Variants of a minibinder against a Bacillaceae threonine dehydratase

The target was threonine dehydratase from Bacillaceae.

Target sequence: MEYTLQSIDSAIPCEVTIDDDNGRYMLRNADTSGEVFNSASELTQWVQQHWNEQQFVNPEEFRQLVHHLQEFIEQKKRLT

Starting binder: SSEEERERRKDQTVHLFGMAVRPYRRLKELIREAREAGDVARVRELEALLAAKGAKIEKEERAAKEEFRDPEVDRKLDRLRAKL

All structures and binding effects described here were predicted by computation, and none was measured in the laboratory.

1. With L16→N, in its first helix, the binder ended up with far worse predicted binding. L16 had rested against the target's M26, R28 and G34, with a backbone hydrogen bond to R28, whereas the variant could not be placed reliably on the target. Asparagine was probably too small and polar to cover this patch of strand. The starting design remained the incumbent, the best so far and the parent of the next variant.

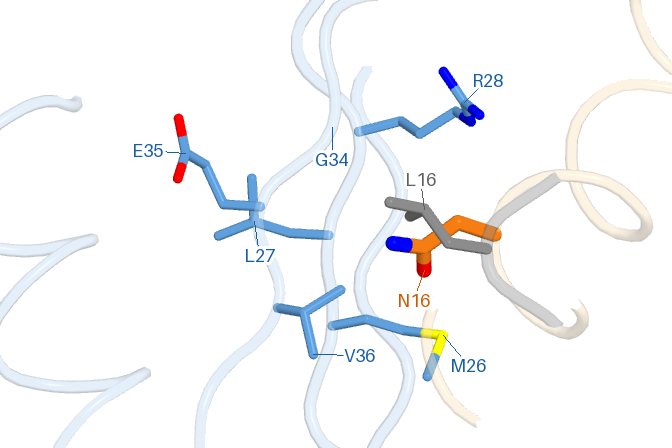
L16→N, laid onto the earlier design's pose near target M26, R28, G34 and V36, with the old side chain gray, the new one orange and target residues blue. Each close-up shows one of several predicted models, with close polar atoms joined by dashes; the text counts only contacts that most of the models share.

2. The mutation M19→F was made in the first helix, and the predicted outcome was a steep decline in binding. The methionine had lain across the target's E15, T17, M26 and R28, and with phenylalanine no convincing complex emerged. A flexible chain could presumably settle among those strand residues in a way that a rigid ring could not. M19 was retained.

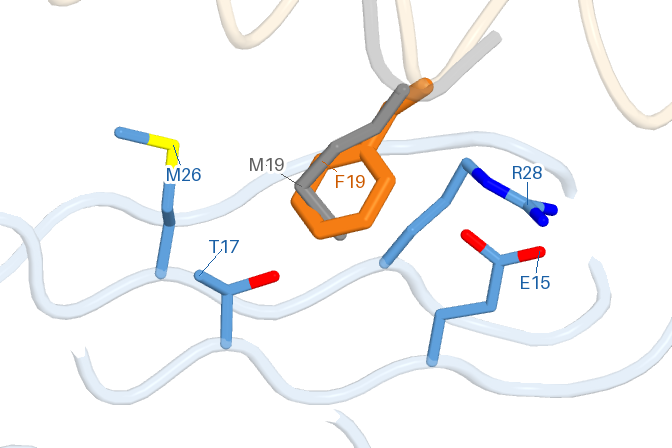
M19→F beside target residues E15, T17, M26 and R28.

3. When E45→K was introduced in the second helix, we saw predicted binding hold about steady. Neither the glutamate nor the lysine kept up any contact with the target, which would explain why even a charge reversal mattered so little in this design. The mutation was not carried forward.

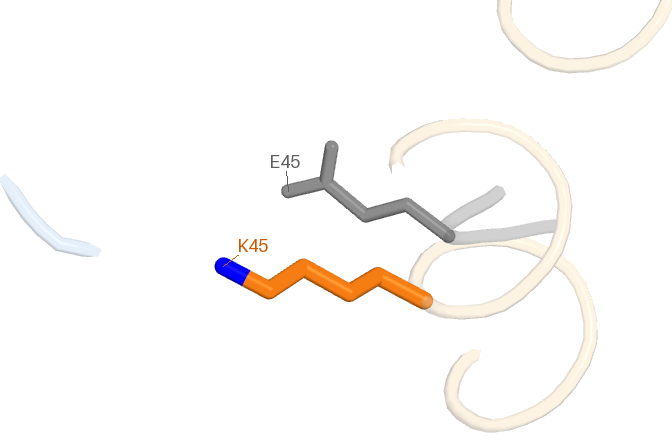
E45→K, with no target residue close enough to be drawn.

4. As for L49→E, also in the second helix, the binder was predicted to bind better. The leucine had leaned on I12 in a target loop. Glutamate instead hydrogen-bonded to the target's S10 and to the backbone of its A11. A carboxylate is a good acceptor for hydroxyls and exposed backbone amides, so this loop seemed to offer more to a polar partner than to a greasy one. The variant became the incumbent.

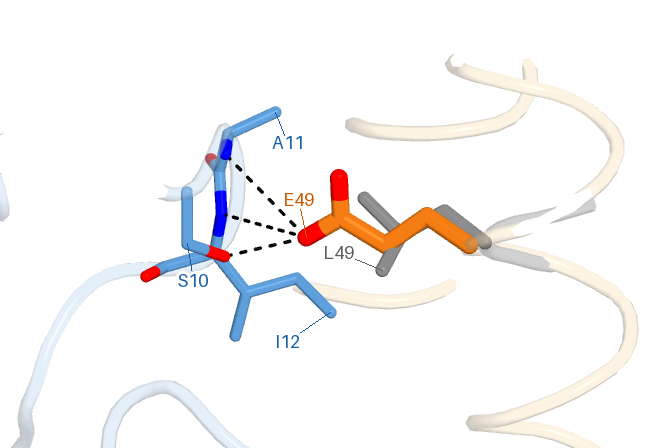
L49→E beside target residues S10, A11 and I12.

5. The same position was changed again, E49→M, and the result was a decline in predicted binding. Methionine made contact with the target's A11 but gave up the hydrogen bonds to S10 and the A11 backbone. Its reach is similar to glutamate's, which suggested that the polar tip was what had counted. The incumbent kept E49.

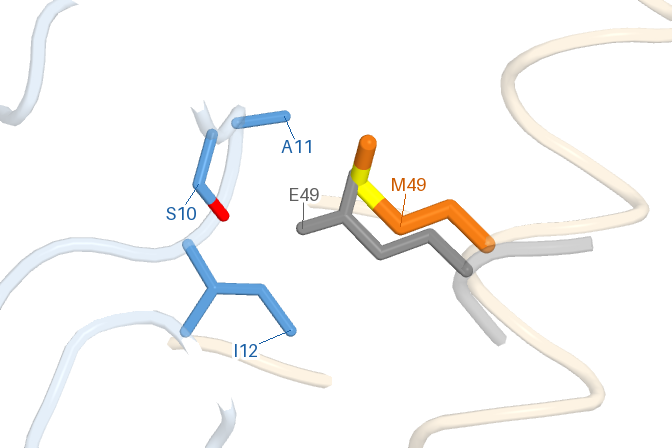
E49→M beside target residues S10, A11 and I12.

6. When L16→Y and K56→R were introduced together, we saw tighter binding in the prediction. Y16 preserved the leucine's contacts in the incumbent, with the target's M26, R28, G34 and V36, including the backbone hydrogen bond to R28, and added a hydrogen bond to the G34 backbone. On the second helix, R56 lost the lysine's salt bridge to target D31 but still bonded to that residue's backbone, and it now hydrogen-bonded to target T32 and lay along T32 and S33. The binder's M19 meanwhile lost touch with target T17. Both new side chains combined surface contact with hydrogen bonding, so either could have supplied the gain. The pair was carried forward.

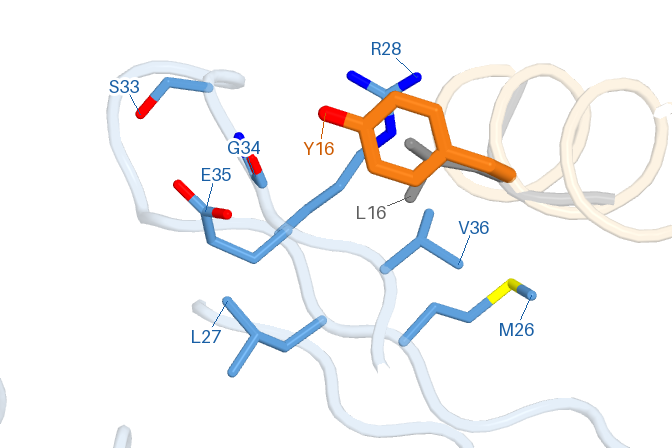
L16→Y among target residues including M26, R28, G34 and V36.

7. With A20→M, in the first helix, modelled binding ended up far worse. Alanine had sat snugly against the target's R28, whereas methionine only grazed R28 and T32. The binder's M19 gained a backbone hydrogen bond to target R28, and its R22 a salt bridge to target E15, but Y16 lost its contacts with target M26 and R28, including the backbone hydrogen bond. The longer side chain probably found no room and shifted the helix at Y16's expense. A20 stayed.

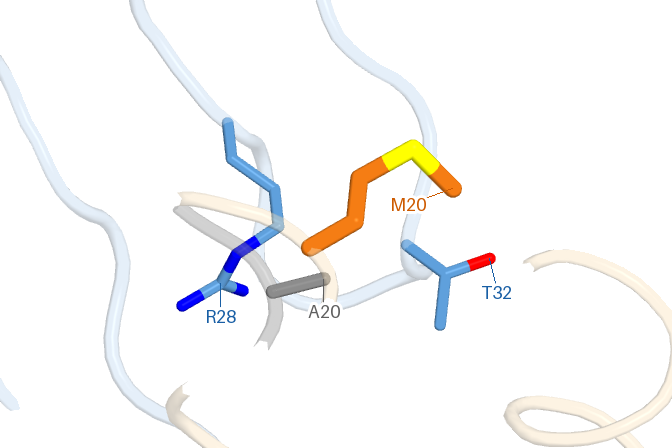
A20→M beside target residues R28 and T32.

8. The mutation D11→W was made in the first helix, and computed binding fell sharply. The aspartate had formed a salt bridge with R24 on a target strand, and the variant had no well-defined position on the target. Tryptophan both removed the charge and added considerable bulk, and either could have been responsible. The incumbent stood.

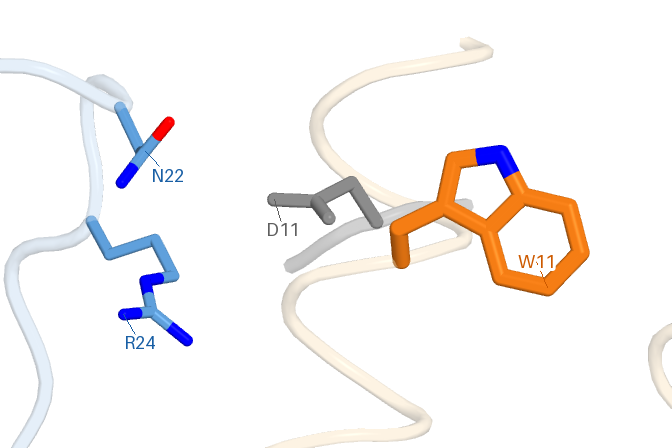
D11→W beside target residues N22 and R24.

9. On introducing D11→H, we saw much looser predicted binding. Here too no trustworthy complex was obtained. Histidine is smaller than tryptophan and can hydrogen-bond, but it has no negative charge to offer the target's R24, so the missing salt bridge looked like a cause common to both variants. D11 was kept.

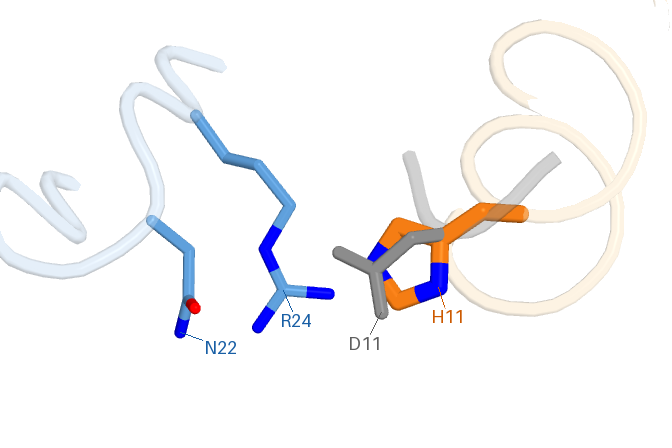
D11→H beside target residues N22 and R24.

10. As for M19→F, now made in the incumbent carrying Y16, E49 and R56, the binder was predicted to bind far worse. In this background M19 had nestled among the target's E15, M26, L27 and R28, and the ring again left the binding mode uncertain. The same result in two backgrounds pointed to a local problem of shape, and the variant was dropped.

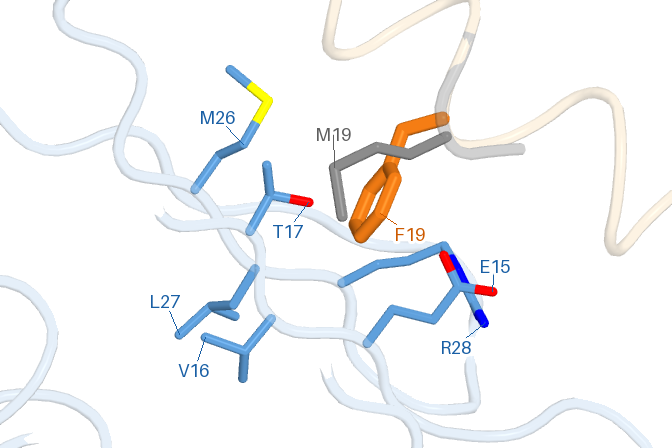
M19→F among target residues including E15, M26, L27 and R28.

11. The second helix received K53→L, and the outcome was an improvement in predicted binding. The lysine had touched the target's I12 and T32, while leucine touched only T32. Other contacts also went: binder A20 with target R28, binder P23 with target I12, and the hydrogen bond from binder R56 to the target's D31 backbone. The contacts therefore did not explain the gain, although leucine may have been cheaper to bury than a charged lysine. This variant took over as the incumbent.

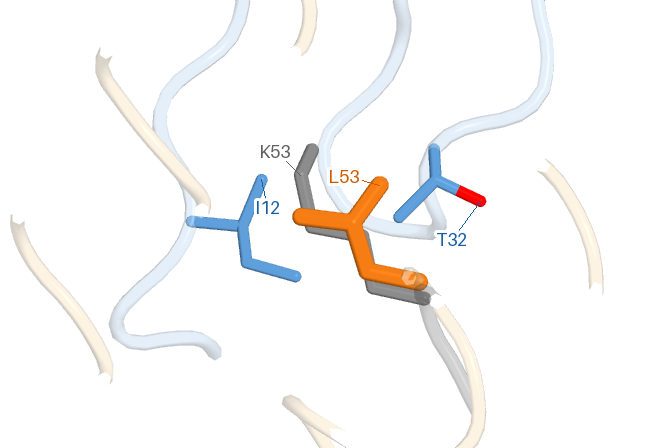
K53→L beside target residues I12 and T32.

12. When R56→H was introduced, modelled binding stayed about level. Arginine had hydrogen-bonded to the target's T32 and stretched along T32 and S33. Histidine stayed against T32 and bonded to its backbone, but lost S33. The position appeared to tolerate different polar side chains that could engage T32. With no clear gain, the incumbent kept R56.

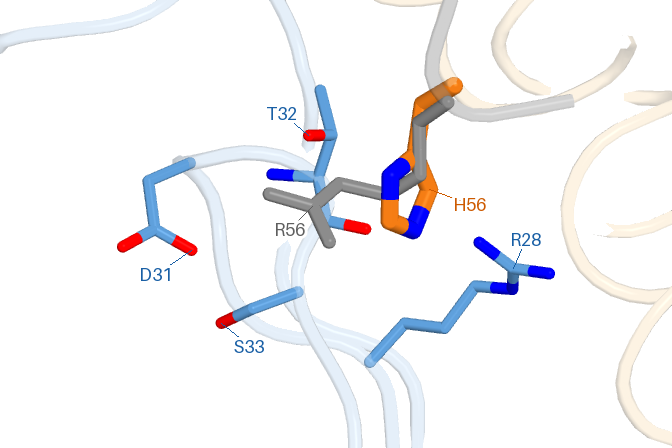
R56→H beside target residues R28, D31, T32 and S33.

13. With E49→V, the binder ended up far worse in predicted binding. Valine could not reproduce the glutamate's hydrogen bonds to the target's S10 and A11 backbone, and the variant could not be positioned with any certainty. Leucine and methionine had lacked those bonds too, yet had still reached the loop. Valine's short reach and its β-branching, which suits helices poorly, may have added to the cost. E49 remained.

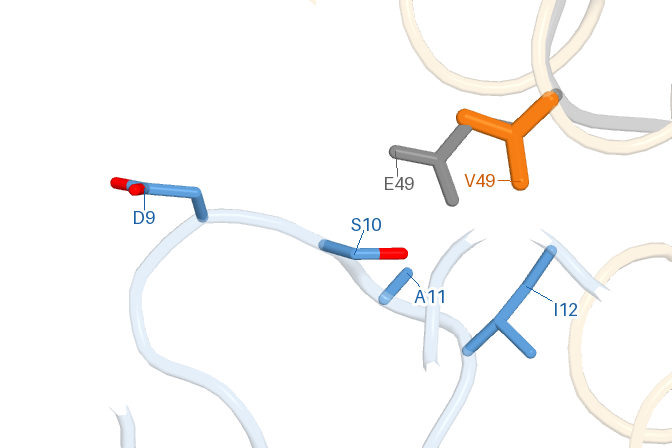
E49→V, laid onto the earlier design's pose beside target D9, S10, A11 and I12.

14. The mutation D11→E was made, and the outcome was a large drop in computed binding. Although the negative charge was preserved, there was no dependable model of the complex. Glutamate is only a methylene longer than aspartate, so the salt bridge to the target's R24 apparently depended on geometry as well as charge. The incumbent was unchanged.

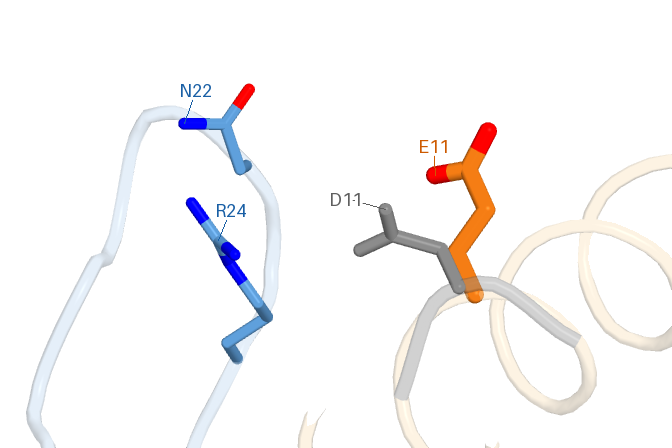
D11→E beside target residues N22 and R24.

15. When M19→H and E49→I went in together, we saw far weaker predicted binding. M19 had been in contact with the target's E15, V16, M26, L27 and R28, and E49 had hydrogen-bonded to its S10 and A11 backbone. The variant found no credible placement. A ring at binder position 19 and a β-branched residue at 49 each echoed an earlier setback, but their shares in this one could not be separated. Neither was kept.

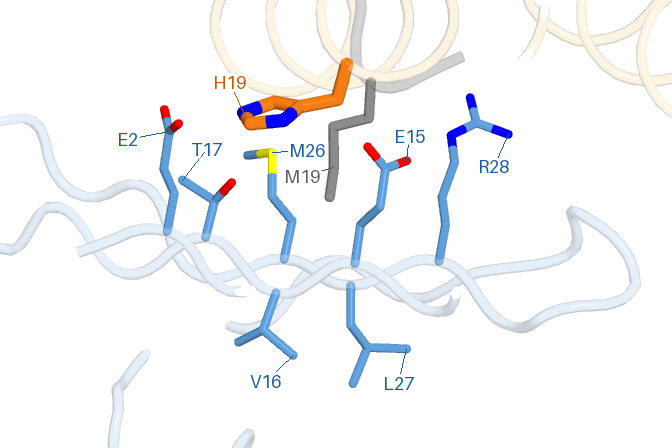
M19→H, laid onto the earlier design's pose near target residues including E15, V16, M26, L27 and R28.

16. As for E45→K, now made alongside Y16, E49, L53 and R56, the binder was predicted to bind better. E45 had had no lasting contact with the target, but K45 hydrogen-bonded to the backbone of target D9, and the binder's E49 gained close contact with target S10. The same mutation had made little difference in variant 3. Possibly E49, a helical turn away, now held the loop within the lysine's reach, though the other intervening mutations could also have contributed. The variant became the incumbent.

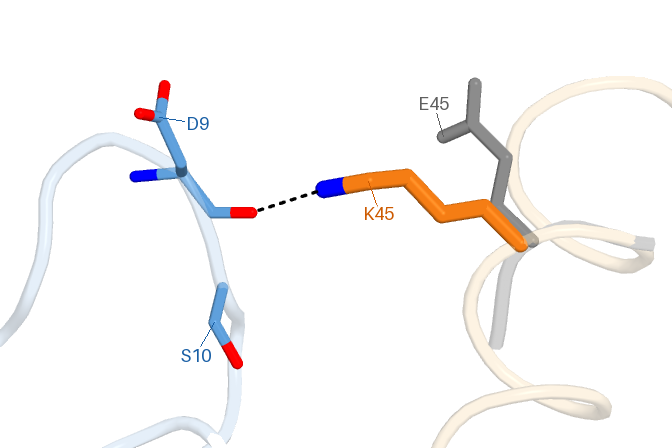
E45→K beside target residues D9 and S10.

Variant 16 was the best design overall, carrying L16→Y, E45→K, L49→E, K53→L and K56→R. It was predicted to bind far better than the starting design, and its interface was modelled with confidence.

Final binder: SSEEERERRKDQTVHYFGMAVRPYRRLKELIREAREAGDVARVRKLEAELAALGARIEKEERAAKEEFRDPEVDRKLDRLRAKL

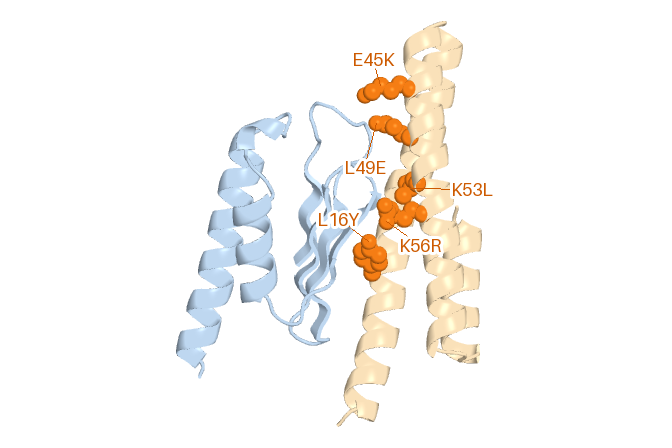
The whole final complex, with the target pale blue, the binder pale orange and the side chains that differ from the start as orange spheres.

On the binder's first helix, the predictions favored a close fit to the target's strands. That meant aspartate at 11 to pair with target R24, a large side chain such as leucine or tyrosine at 16 over target M26, R28, G34 and V36, flexible methionine at 19, and small alanine at 20. The binder's Q12, H15, P23 and L27 also lined the interface, and E60 on the second helix formed a salt bridge with target R28, but these positions were never varied.

Along the second helix, the predictions favored hydrogen-bonding partners for the target loop from D9 to A11: glutamate at 49 and, once the other mutations were present, lysine at 45. Near target T32 they preferred leucine to lysine at 53, and accepted arginine or histidine at 56 about equally.

The mutations to avoid, by these predictions, were replacing the binder's D11, even with glutamate, and placing a small polar residue at 16, a rigid ring at 19, a long side chain at 20 or a hydrophobic one at 49, especially if β-branched.